The surface in question is a patch of LptE, an outer-membrane lipoprotein that helps deliver lipopolysaccharide to the cell surface; this one comes from a Planctomycetota bacterium. Its sequence may be one domain of the protein.

Target sequence: MRLGVLLTASLLLTGCGYQAGSMMPPGVESIAVGIVENNTYFRQAEVTYTREVTRELIRRAHVDVRDRGQADAILTGRIITIPRVTLVEDRFDRLLEGGIVVRVEATLSDARTGEPIIEPFVVSRRAEFIVPRPENLQSAIDEAVRDAARDVVHRIQARSFVRER

The patch is mixed. A loop from Asn39 to Gln44 offers Tyr41, Phe42 and the positive Arg43. A second loop, Ile82 to Arg84, leads into a strand with Thr86 and Leu87. A third, Phe92 to Leu95, sets the negative Asp93 beside the positive Arg94. Gly98, Gly99, Ile100 and Phe129 lie on strands, Arg133 and Asn136 in a loop, and Leu137 and Gln138 on a helix. So the target presents greasy and aromatic surface edged with charge.

The binder is an 85-residue minibinder made of helices.

Starting binder: SRSELFFILYAMISSMSPEDKEKMKEKVKELKENPNVTLEQVKAYMRELLDILNLDPELFIKDFFKYFSVEEAVELLYYIFYHLN

Here is the predicted structure of the unmutated complex.
């Protein structure tokens, strides 16, 4: 009865994945980490993202990372930033509180057909900084990008255990 | 927005080496003291600055001048270097 209730509750929540091993969607044994478009002011955000995605795929998901022509699936995406700042006006709109949201739009496509293997998705992480003297905005952005990269891989794994439709 | 672009500049300038800060500080003073400063002169300064800061200069400059005039740009940059460090 207790086990049946837990399984029923999970199914009723729709889209909840099991916490199982690091399996990928059926038929995906290798992934190419493709081009991610960097639509931000921050140079090399795409490099930071790509390195962390690759690391997470290998270490946590145990997925074979290959070149595009040799992979079952291709992971692509786009990186943007969204300001979440509140300002006090003095002469130049100084920032009092805030962060920059790093948003990654991700698509995992079948390398043969080009069709999405799972529904395309978005992850977001906030780079926080202290107004008015942030010491290292670049480090905060880098960490948010790395966190988003990990979330992309974790979302792919989570969705591989949810029913396909 | 004005505030996001200001904050990115402020945060990134704050981490510059002392040598780069002094160079760019002197150059912005020259722009501020020039009554005939042009948009292209300010863009050239910003390209040099943004390259030092490892930011994408073309995207940043395009968005920046949606919100700031030439005069405001010089005033903002001068303020960051001389009043905020």

Every structure and every outcome here is a computed prediction; no binding has been measured. At the start, the model cannot place this binder on the target with any confidence. Each mutant below is compared with the parent sequence, meaning the best design so far.

Q: If L5A (helix 1), N54F (a loop) and P57Y (helix 4) went into the binder, would the complex with the target be more or less stable?

A: Less stable, according to the prediction, so the starting binder remains the parent sequence. Neither it nor the mutant has a trustworthy placement, so there are no contacts to compare. The mutant trims a greasy side chain at 5 and adds aromatic rings at 54 and 57, but nothing shows which edit matters.

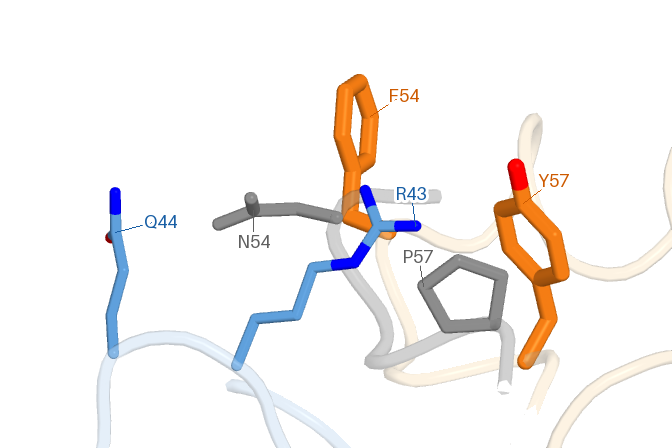
Close-up of N54F and P57Y, with the old side chains gray, the new ones orange, and the target's Arg43 and Gln44 blue. In every panel, a dashed line is a polar contact in that particular model; the text goes by what most predictions agree on, which may be fewer bonds.

Q: L5F, in helix 1: keep or toss, binding-wise?

A: Keep; predicted binding improves, and L5F joins the parent sequence. The binder's Phe5 now lies against the target's Tyr41, where the starting design had no reliable contact to report. This is a single edit, so the gain belongs to it. One aromatic ring resting on another probably suits this spot.

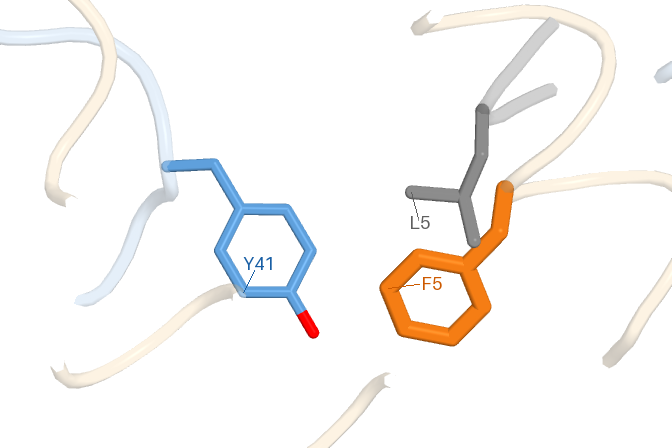
Close-up of L5F beside the target's Tyr41.

Q: In what direction, if any, would M12Q (helix 1), E30A (helix 2) and P57S (helix 4) move binding to the target?

A: Upward, in the model's estimate, and all three edits are carried forward. Gln12 still rests on the target's Leu137, as Met12 did. Residue 30 has no lasting contact either way, and residue 57 only grazes Arg43 in both versions. The binder does resettle: the Glu4 side chain now hydrogen-bonds to the backbone of Arg84, and Phe7 moves off Val85 onto Arg84 and Leu87. Glu4 gives up Pro83 and Phe6 gives up Leu96. The three edits share the credit, and their own contacts do not explain the gain.

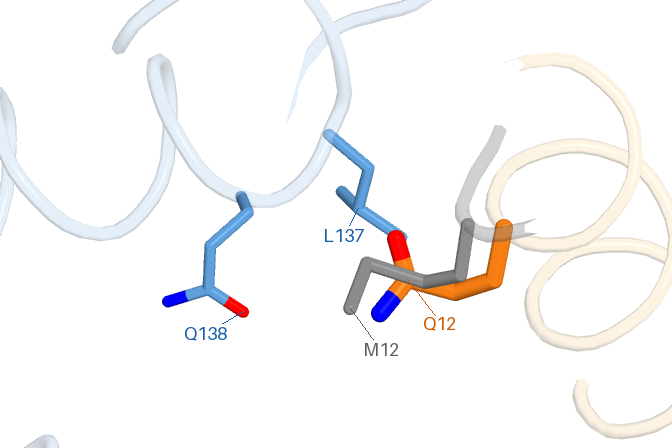
Close-up of M12Q near the target's Leu137 and Gln138.

Q: How would F7R and Y10F (helix 1), D56G (a loop) and L59I (helix 4) change the interaction with the target?

A: They would weaken it greatly, by prediction, and the parent sequence stands. There, Phe7 fills a greasy area formed by Arg84, Leu87, Ile100 and Leu137. Tyr10 covers Arg94 and Leu95 and hydrogen-bonds to the backbone of Leu95, while Asp56 and Leu59 both touch Tyr41. The mutant has no dependable placement. A charged Arg7 probably fits that greasy area poorly, though the loss is shared among four edits.

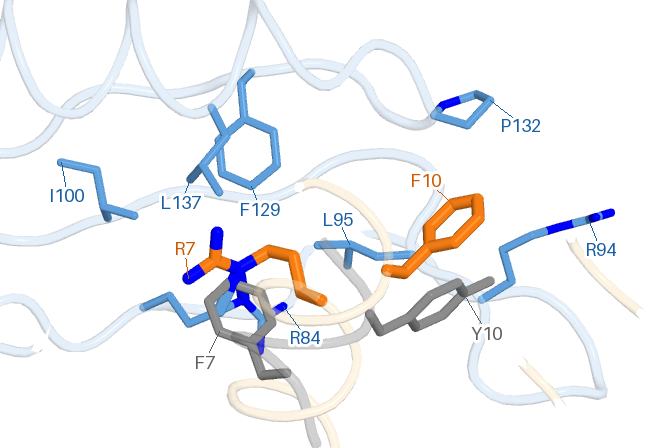
Close-up of F7R and Y10F, with the target's Arg84, Arg94, Leu95, Ile100, Phe129, Pro132 and Leu137.

Q: Could you please describe how the variant with I8V (helix 1), L55Y (a loop), L59I and F60I (both helix 4) fares against the target compared with the running best?

A: It is predicted to fare far worse, so none of these edits is kept. In the parent sequence, Ile8 touches Tyr41 and Phe42, Leu55 lies on Phe42 while its backbone hydrogen-bonds to Arg43, and Leu59 and Phe60 both cover Tyr41. The mutant's position on the target is too uncertain to read. All four edits stay hydrophobic or aromatic, so greasiness alone may not be enough here; shape could matter too. No single edit can be blamed.

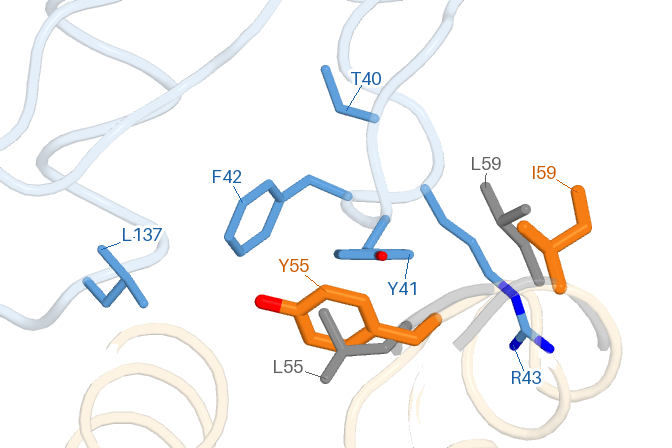
Close-up of L55Y and L59I, the variant laid onto the earlier design's pose, with the target's Thr40, Tyr41, Phe42, Arg43 and Leu137.

Q: Predict the consequence of Y10K and Q12E (helix 1), A44E (helix 3) and H83E (helix 5) for target engagement.

A: Probably much weaker engagement, and the parent sequence is unchanged. Tyr10 had been covering Arg94 and Leu95, and Gln12 had been resting on Leu137. Ala44 had no lasting contact, and His83 only brushed Arg94. The mutant yields no reliable contacts. Lys10 would bring positive charge towards the positive Arg94, a plausible part of the problem, but the edits were made together.

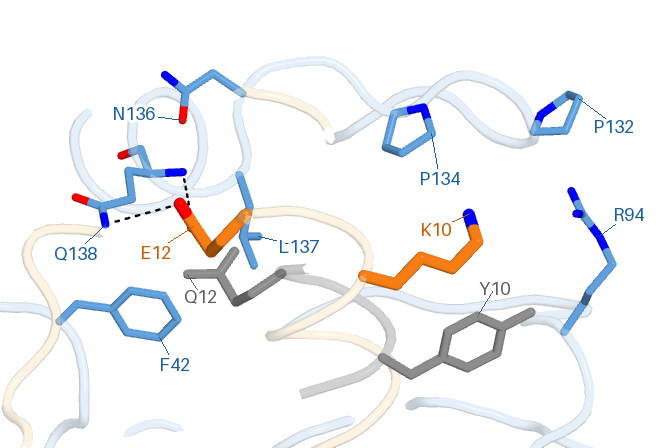
Close-up of Y10K and Q12E, with the target's Phe42, Arg94, Pro132, Pro134, Asn136, Leu137 and Gln138.

Q: If A11W, in helix 1, went into the binder, would the complex with the target be more or less stable?

A: Far less stable, the model predicts, and Ala11 stays. In the parent sequence this small residue sits directly against the target's Leu137. With Trp11 the model loses its confident placement altogether. The edit was made alone, so the predicted loss is its own. The likeliest reason is size: a large side chain probably does not fit where a small one lies close to the target.

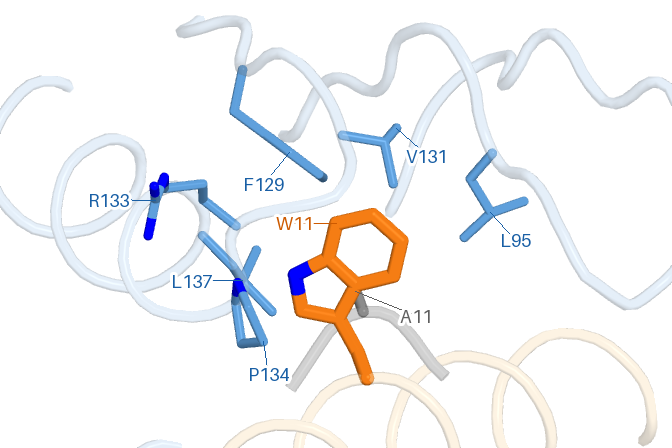
Close-up of A11W, with the target's Leu95, Phe129, Val131, Arg133, Pro134 and Leu137.

Q: F7E, Q12V and S14F (all helix 1) with L55R (a loop): keep or toss, binding-wise?

A: Toss; predicted binding worsens by a wide margin. The parent sequence keeps Phe7 against Arg84, Leu87, Ile100 and Leu137, Gln12 on Leu137, and Leu55 on Phe42. Ser14 has no lasting contact. The mutant cannot be placed with confidence. Charge at 7 probably sits badly among greasy neighbors, and Arg55 would come near the like-charged Arg43. How much each edit costs remains unknown.

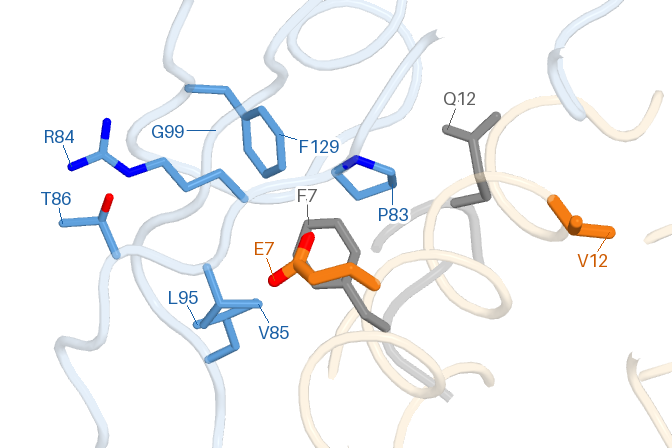
Close-up of F7E and Q12V, with the target's Pro83, Arg84, Val85, Thr86, Leu95, Gly99 and Phe129.

Q: In what direction, if any, would F5L, in helix 1, move binding to the target?

A: Downward, by a plain margin in the prediction, so Phe5 is retained. Leu5 still touches Tyr41, but the binder shifts. Glu4 trades its hydrogen bond to the backbone of Arg84 for contact with Pro83, Phe7 leaves Arg84 and Leu87 for Val85, and Ala11 reaches Pro134. As a lone edit, this one carries the loss. Leucine lacks the aromatic ring that phenylalanine offers Tyr41, which may be why it does less well.

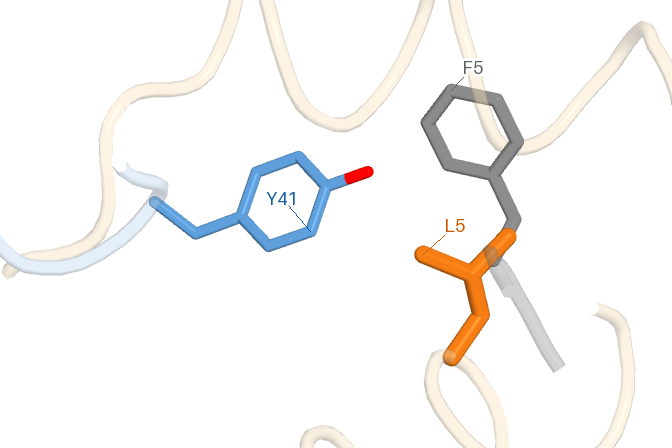
Close-up of F5L beside the target's Tyr41.

Q: How would D56L (a loop), S57T (helix 4) and L84A (helix 5) change the interaction with the target?

A: They would weaken it severely, on the model's reckoning, and the parent sequence holds. Asp56 lies on Tyr41 and pairs with it backbone to backbone, Ser57 only skims Arg43, and Leu84 makes slight contact with Asp93 and Arg94. No trustworthy placement survives in the mutant. Leu56 replaces a charged, polar residue with a greasy one, which may not suit this loop, but the test cannot separate the three edits.

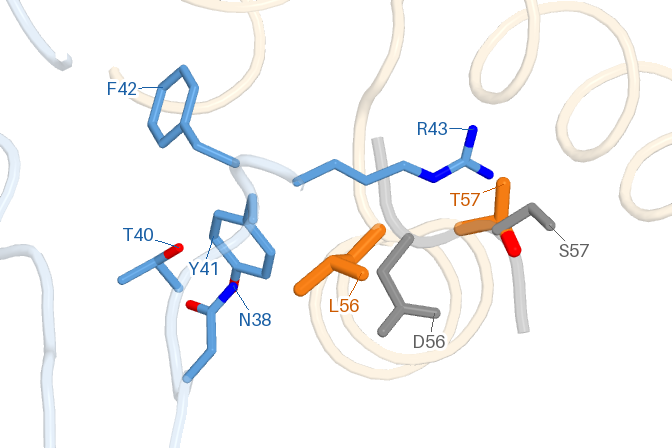
Close-up of D56L and S57T, with the target's Asn38, Thr40, Tyr41, Phe42 and Arg43.

Q: Could you please describe how the variant with Y10M (helix 1), D51Q (helix 3) and D56Q (a loop) fares against the target compared with the running best?

A: It is expected to fare worse, and it is set aside. This time the contacts can be read. Met10 leaves Arg94 and Leu95 for Leu96 and Val131. Gln51 loses the salt bridge that Asp51 made with Arg43. Gln56 keeps the backbone pairing with Tyr41, and its side chain adds hydrogen bonds to the backbones of Asn38 and Thr40. Elsewhere Glu4 loses its hydrogen bond to Arg84's backbone, and Phe7 slides from Arg84 and Leu87 to Val85. Losing the charge pairing at Arg43 is a likely contributor, since Gln51 is neutral, but not a proven cause.

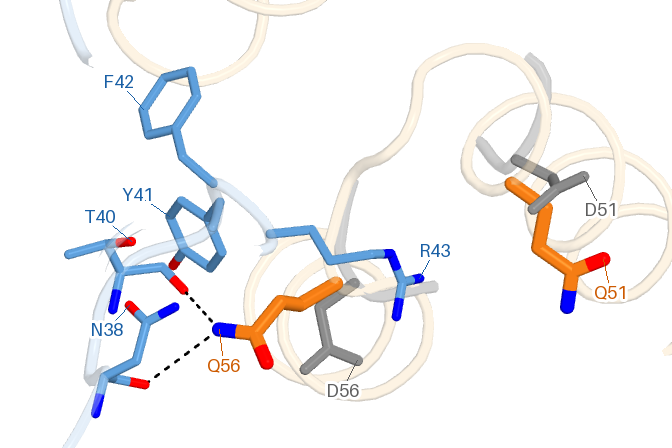
Close-up of D56Q and D51Q, with the target's Asn38, Thr40, Tyr41, Phe42 and Arg43.

Q: Predict the consequence of E4D, F7S, Y10W and Q12A, all in helix 1, for target engagement.

A: Probably far weaker engagement, so the parent sequence goes on unaltered. It had Glu4 hydrogen-bonding to the backbone of Arg84, Phe7 among Arg84, Leu87, Ile100 and Leu137, Tyr10 on Arg94 and Leu95, and Gln12 on Leu137. The mutant leaves no contacts that can be trusted. Ser7 is small and polar, so it probably leaves the greasy area poorly filled. The other three edits may contribute as well.

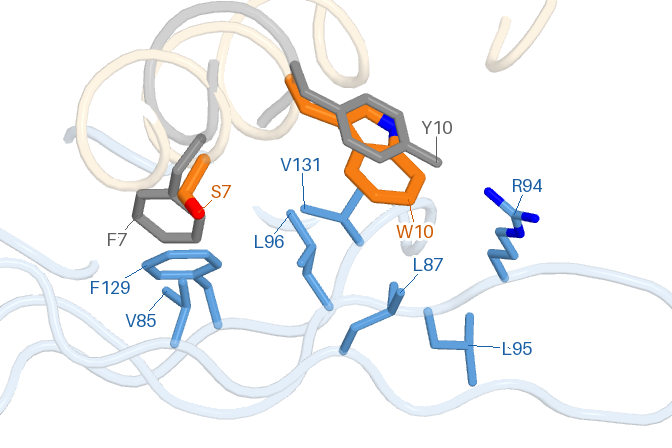
Close-up of F7S and Y10W, with the target's Val85, Leu87, Arg94, Leu95, Leu96, Phe129 and Val131.

Q: If F6T, in helix 1, went into the binder, would the complex with the target be more or less stable?

A: Far more stable, the model predicts, and Thr6 enters the parent sequence. Neither Phe6 nor Thr6 has a lasting contact with the target. Nearby, Glu4 gains contact with Arg84, while Phe7 gives up Ile100 and Ile8 gives up Tyr41. The edit stands alone, so the gain is its own, yet these contacts do not explain so large an effect.

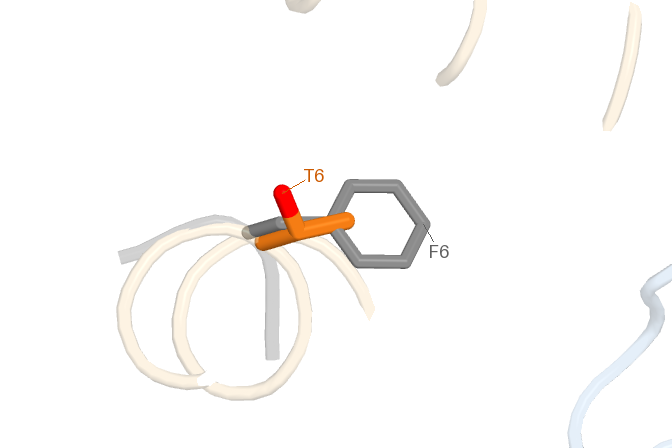
Close-up of F6T, with no target residue close enough to be drawn.

Q: T6F, Y10N and Q12M, all in helix 1: keep or toss, binding-wise?

A: Toss; binding is predicted to worsen sharply. The mutant restores Phe6, takes Tyr10 away from Arg94 and Leu95, and puts methionine back against Leu137. Its placement is not dependable enough to show new contacts. Phe6 already looked costly when tested against Thr6 alone, so its return may account for some of the loss, but the shares of the other two are unknown.

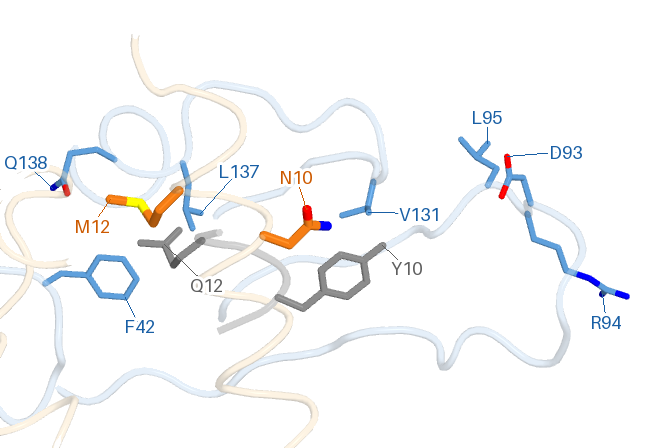
Close-up of Y10N and Q12M, with the target's Phe42, Asp93, Arg94, Leu95, Val131, Leu137 and Gln138.

Q: In what direction, if any, would Y10N (helix 1), Q41E (helix 3), Y79R and H83E (both helix 5) move binding to the target?

A: Upward, by prediction, and all four edits pass into the parent sequence. Asn10 makes only light contact with Asp93 and Leu95, less than Tyr10 made with Arg94 and Leu95. Residue 41 has no lasting contact before or after. Arg79 forms a salt bridge with Asp93, which Tyr79 merely brushed, and Glu83 comes within light reach of Arg94. The new pairing of opposite charges at Asp93 is a reasonable explanation, though the edits were not tested apart.

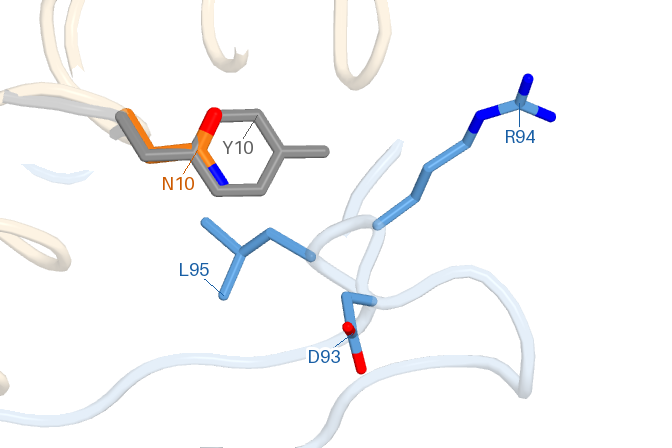
Close-up of Y10N, with the target's Asp93, Arg94 and Leu95.

Q: How would K21Y (helix 2), D51E (helix 3), D56M (a loop) and E83K (helix 5) change the interaction with the target?

A: They would weaken it greatly, in the model's view, and none is adopted. Tyr21 removes a positive charge that sat near the like-charged Arg133, yet that brings no overall benefit. Glu51 only grazes Arg43, where Asp51 made a salt bridge. Met56 keeps the backbone pairing with Tyr41 and also touches Arg43, and Lys83 loses the light contact with Arg94. The binder also shifts, costing Glu4 its hydrogen bond to Arg84's backbone and Phe7 its hold on Arg84 and Leu87. The weakened charge pairing at Arg43 may matter, but the blame is shared.

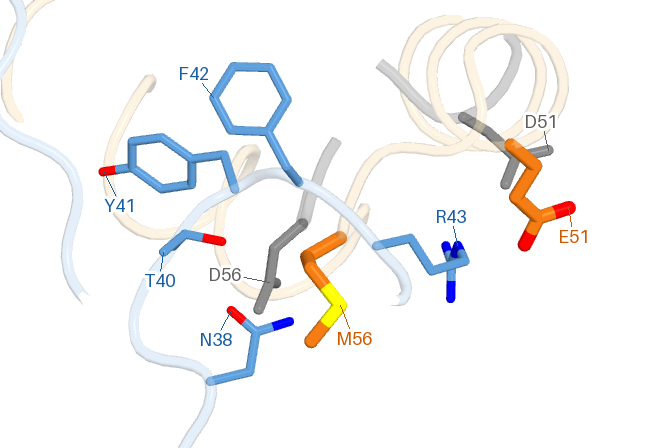
Close-up of D56M and D51E, with the target's Asn38, Thr40, Tyr41, Phe42 and Arg43.

Q: Could you please describe how the variant with I8V and Q12M (helix 1) and N54Y (a loop) fares against the target compared with the running best?

A: It is predicted to fare far worse, and the parent sequence is kept. Val8 touches Pro83 instead of Phe42. Met12 still rests on Leu137, and Tyr54 still rests on Arg43, as Asn54 did. Glu4 loses its hydrogen bond to the backbone of Arg84, Phe7 moves from Arg84 and Leu87 to Val85, and Ala11 gains Phe129. Valine is smaller than isoleucine, which might explain the lost reach to Phe42, but the three edits cannot be told apart.

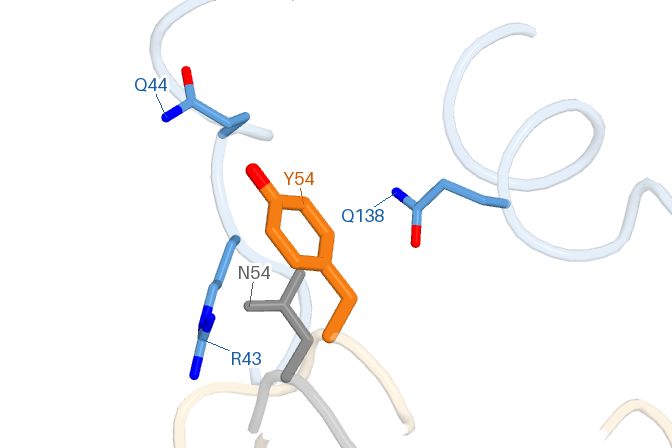
Close-up of N54Y, with the target's Arg43, Gln44 and Gln138.

Q: Predict the consequence of F7Q and N10H (helix 1) with L59V (helix 4) for target engagement.

A: Probably much weaker engagement, so these edits are dropped. By now Phe7 touches Arg84, Leu87, Leu95, Gly98, Phe129 and Leu137, Asn10 lightly meets Asp93 and Leu95, and Leu59 covers Tyr41. The mutant has no reliable placement. A polar Gln7 is probably a poor filler for so greasy an area, though His10 and Val59 may also play a part.

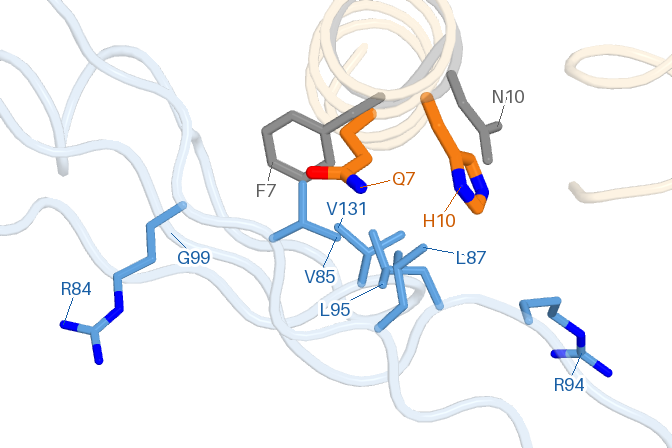
Close-up of F7Q and N10H, with the target's Arg84, Val85, Leu87, Arg94, Leu95, Gly99 and Val131.

Q: Which design is the overall best?

A: The mutant that brought in Y10N, Q41E, Y79R and H83E, on top of the edits kept before it. It is predicted to bind far better than the starting binder, and its modelled interface is now a confident one.

Final binder: SRSEFTFILNAQISSMSPEDKEKMKEKVKALKENPNVTLEEVKAYMRELLDILNLDSELFIKDFFKYFSVEEAVELLYRIFYELN

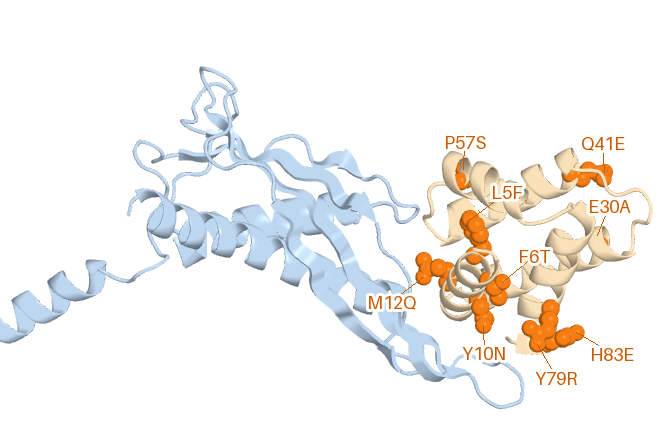
The whole final complex, with the target pale blue, the binder pale orange, and the side chains that differ from the start shown as orange spheres.

Q: What does this target want from a binder?

A: The predictions favor a greasy helix 1 with carefully chosen sizes. Phe5 against Tyr41 is the best-supported choice, since it beat leucine in both directions. Ala11 should stay small beside Leu137, because tryptophan there did great predicted harm on its own. Thr6 is strongly preferred to phenylalanine, for reasons the contacts leave open. Phe7 appears central: arginine, glutamate, serine and glutamine all came in losing mutants, though never alone. Ile8 and Gln12 also look worth keeping, with the same doubt.

Around the Tyr41 to Arg43 loop, the predictions favor Leu55, Asp56, Leu59 and Phe60, with Asp51 supplying negative charge for Arg43. Every replacement tried at these positions lost, but always in company. Asp63 also hydrogen-bonds to Tyr41 and was never varied.

At the far edge, Arg79 suits the negative Asp93, and Glu83 suits the positive Arg94 more loosely; glutamate at 83 appeared in both a losing and a winning mutant. Asn10 has the same mixed history, so it is acceptable rather than proven. What to avoid, on this evidence, is bulk at 11, phenylalanine at 6, polar or charged side chains at 7, and positive charge facing Arg43 or Arg94.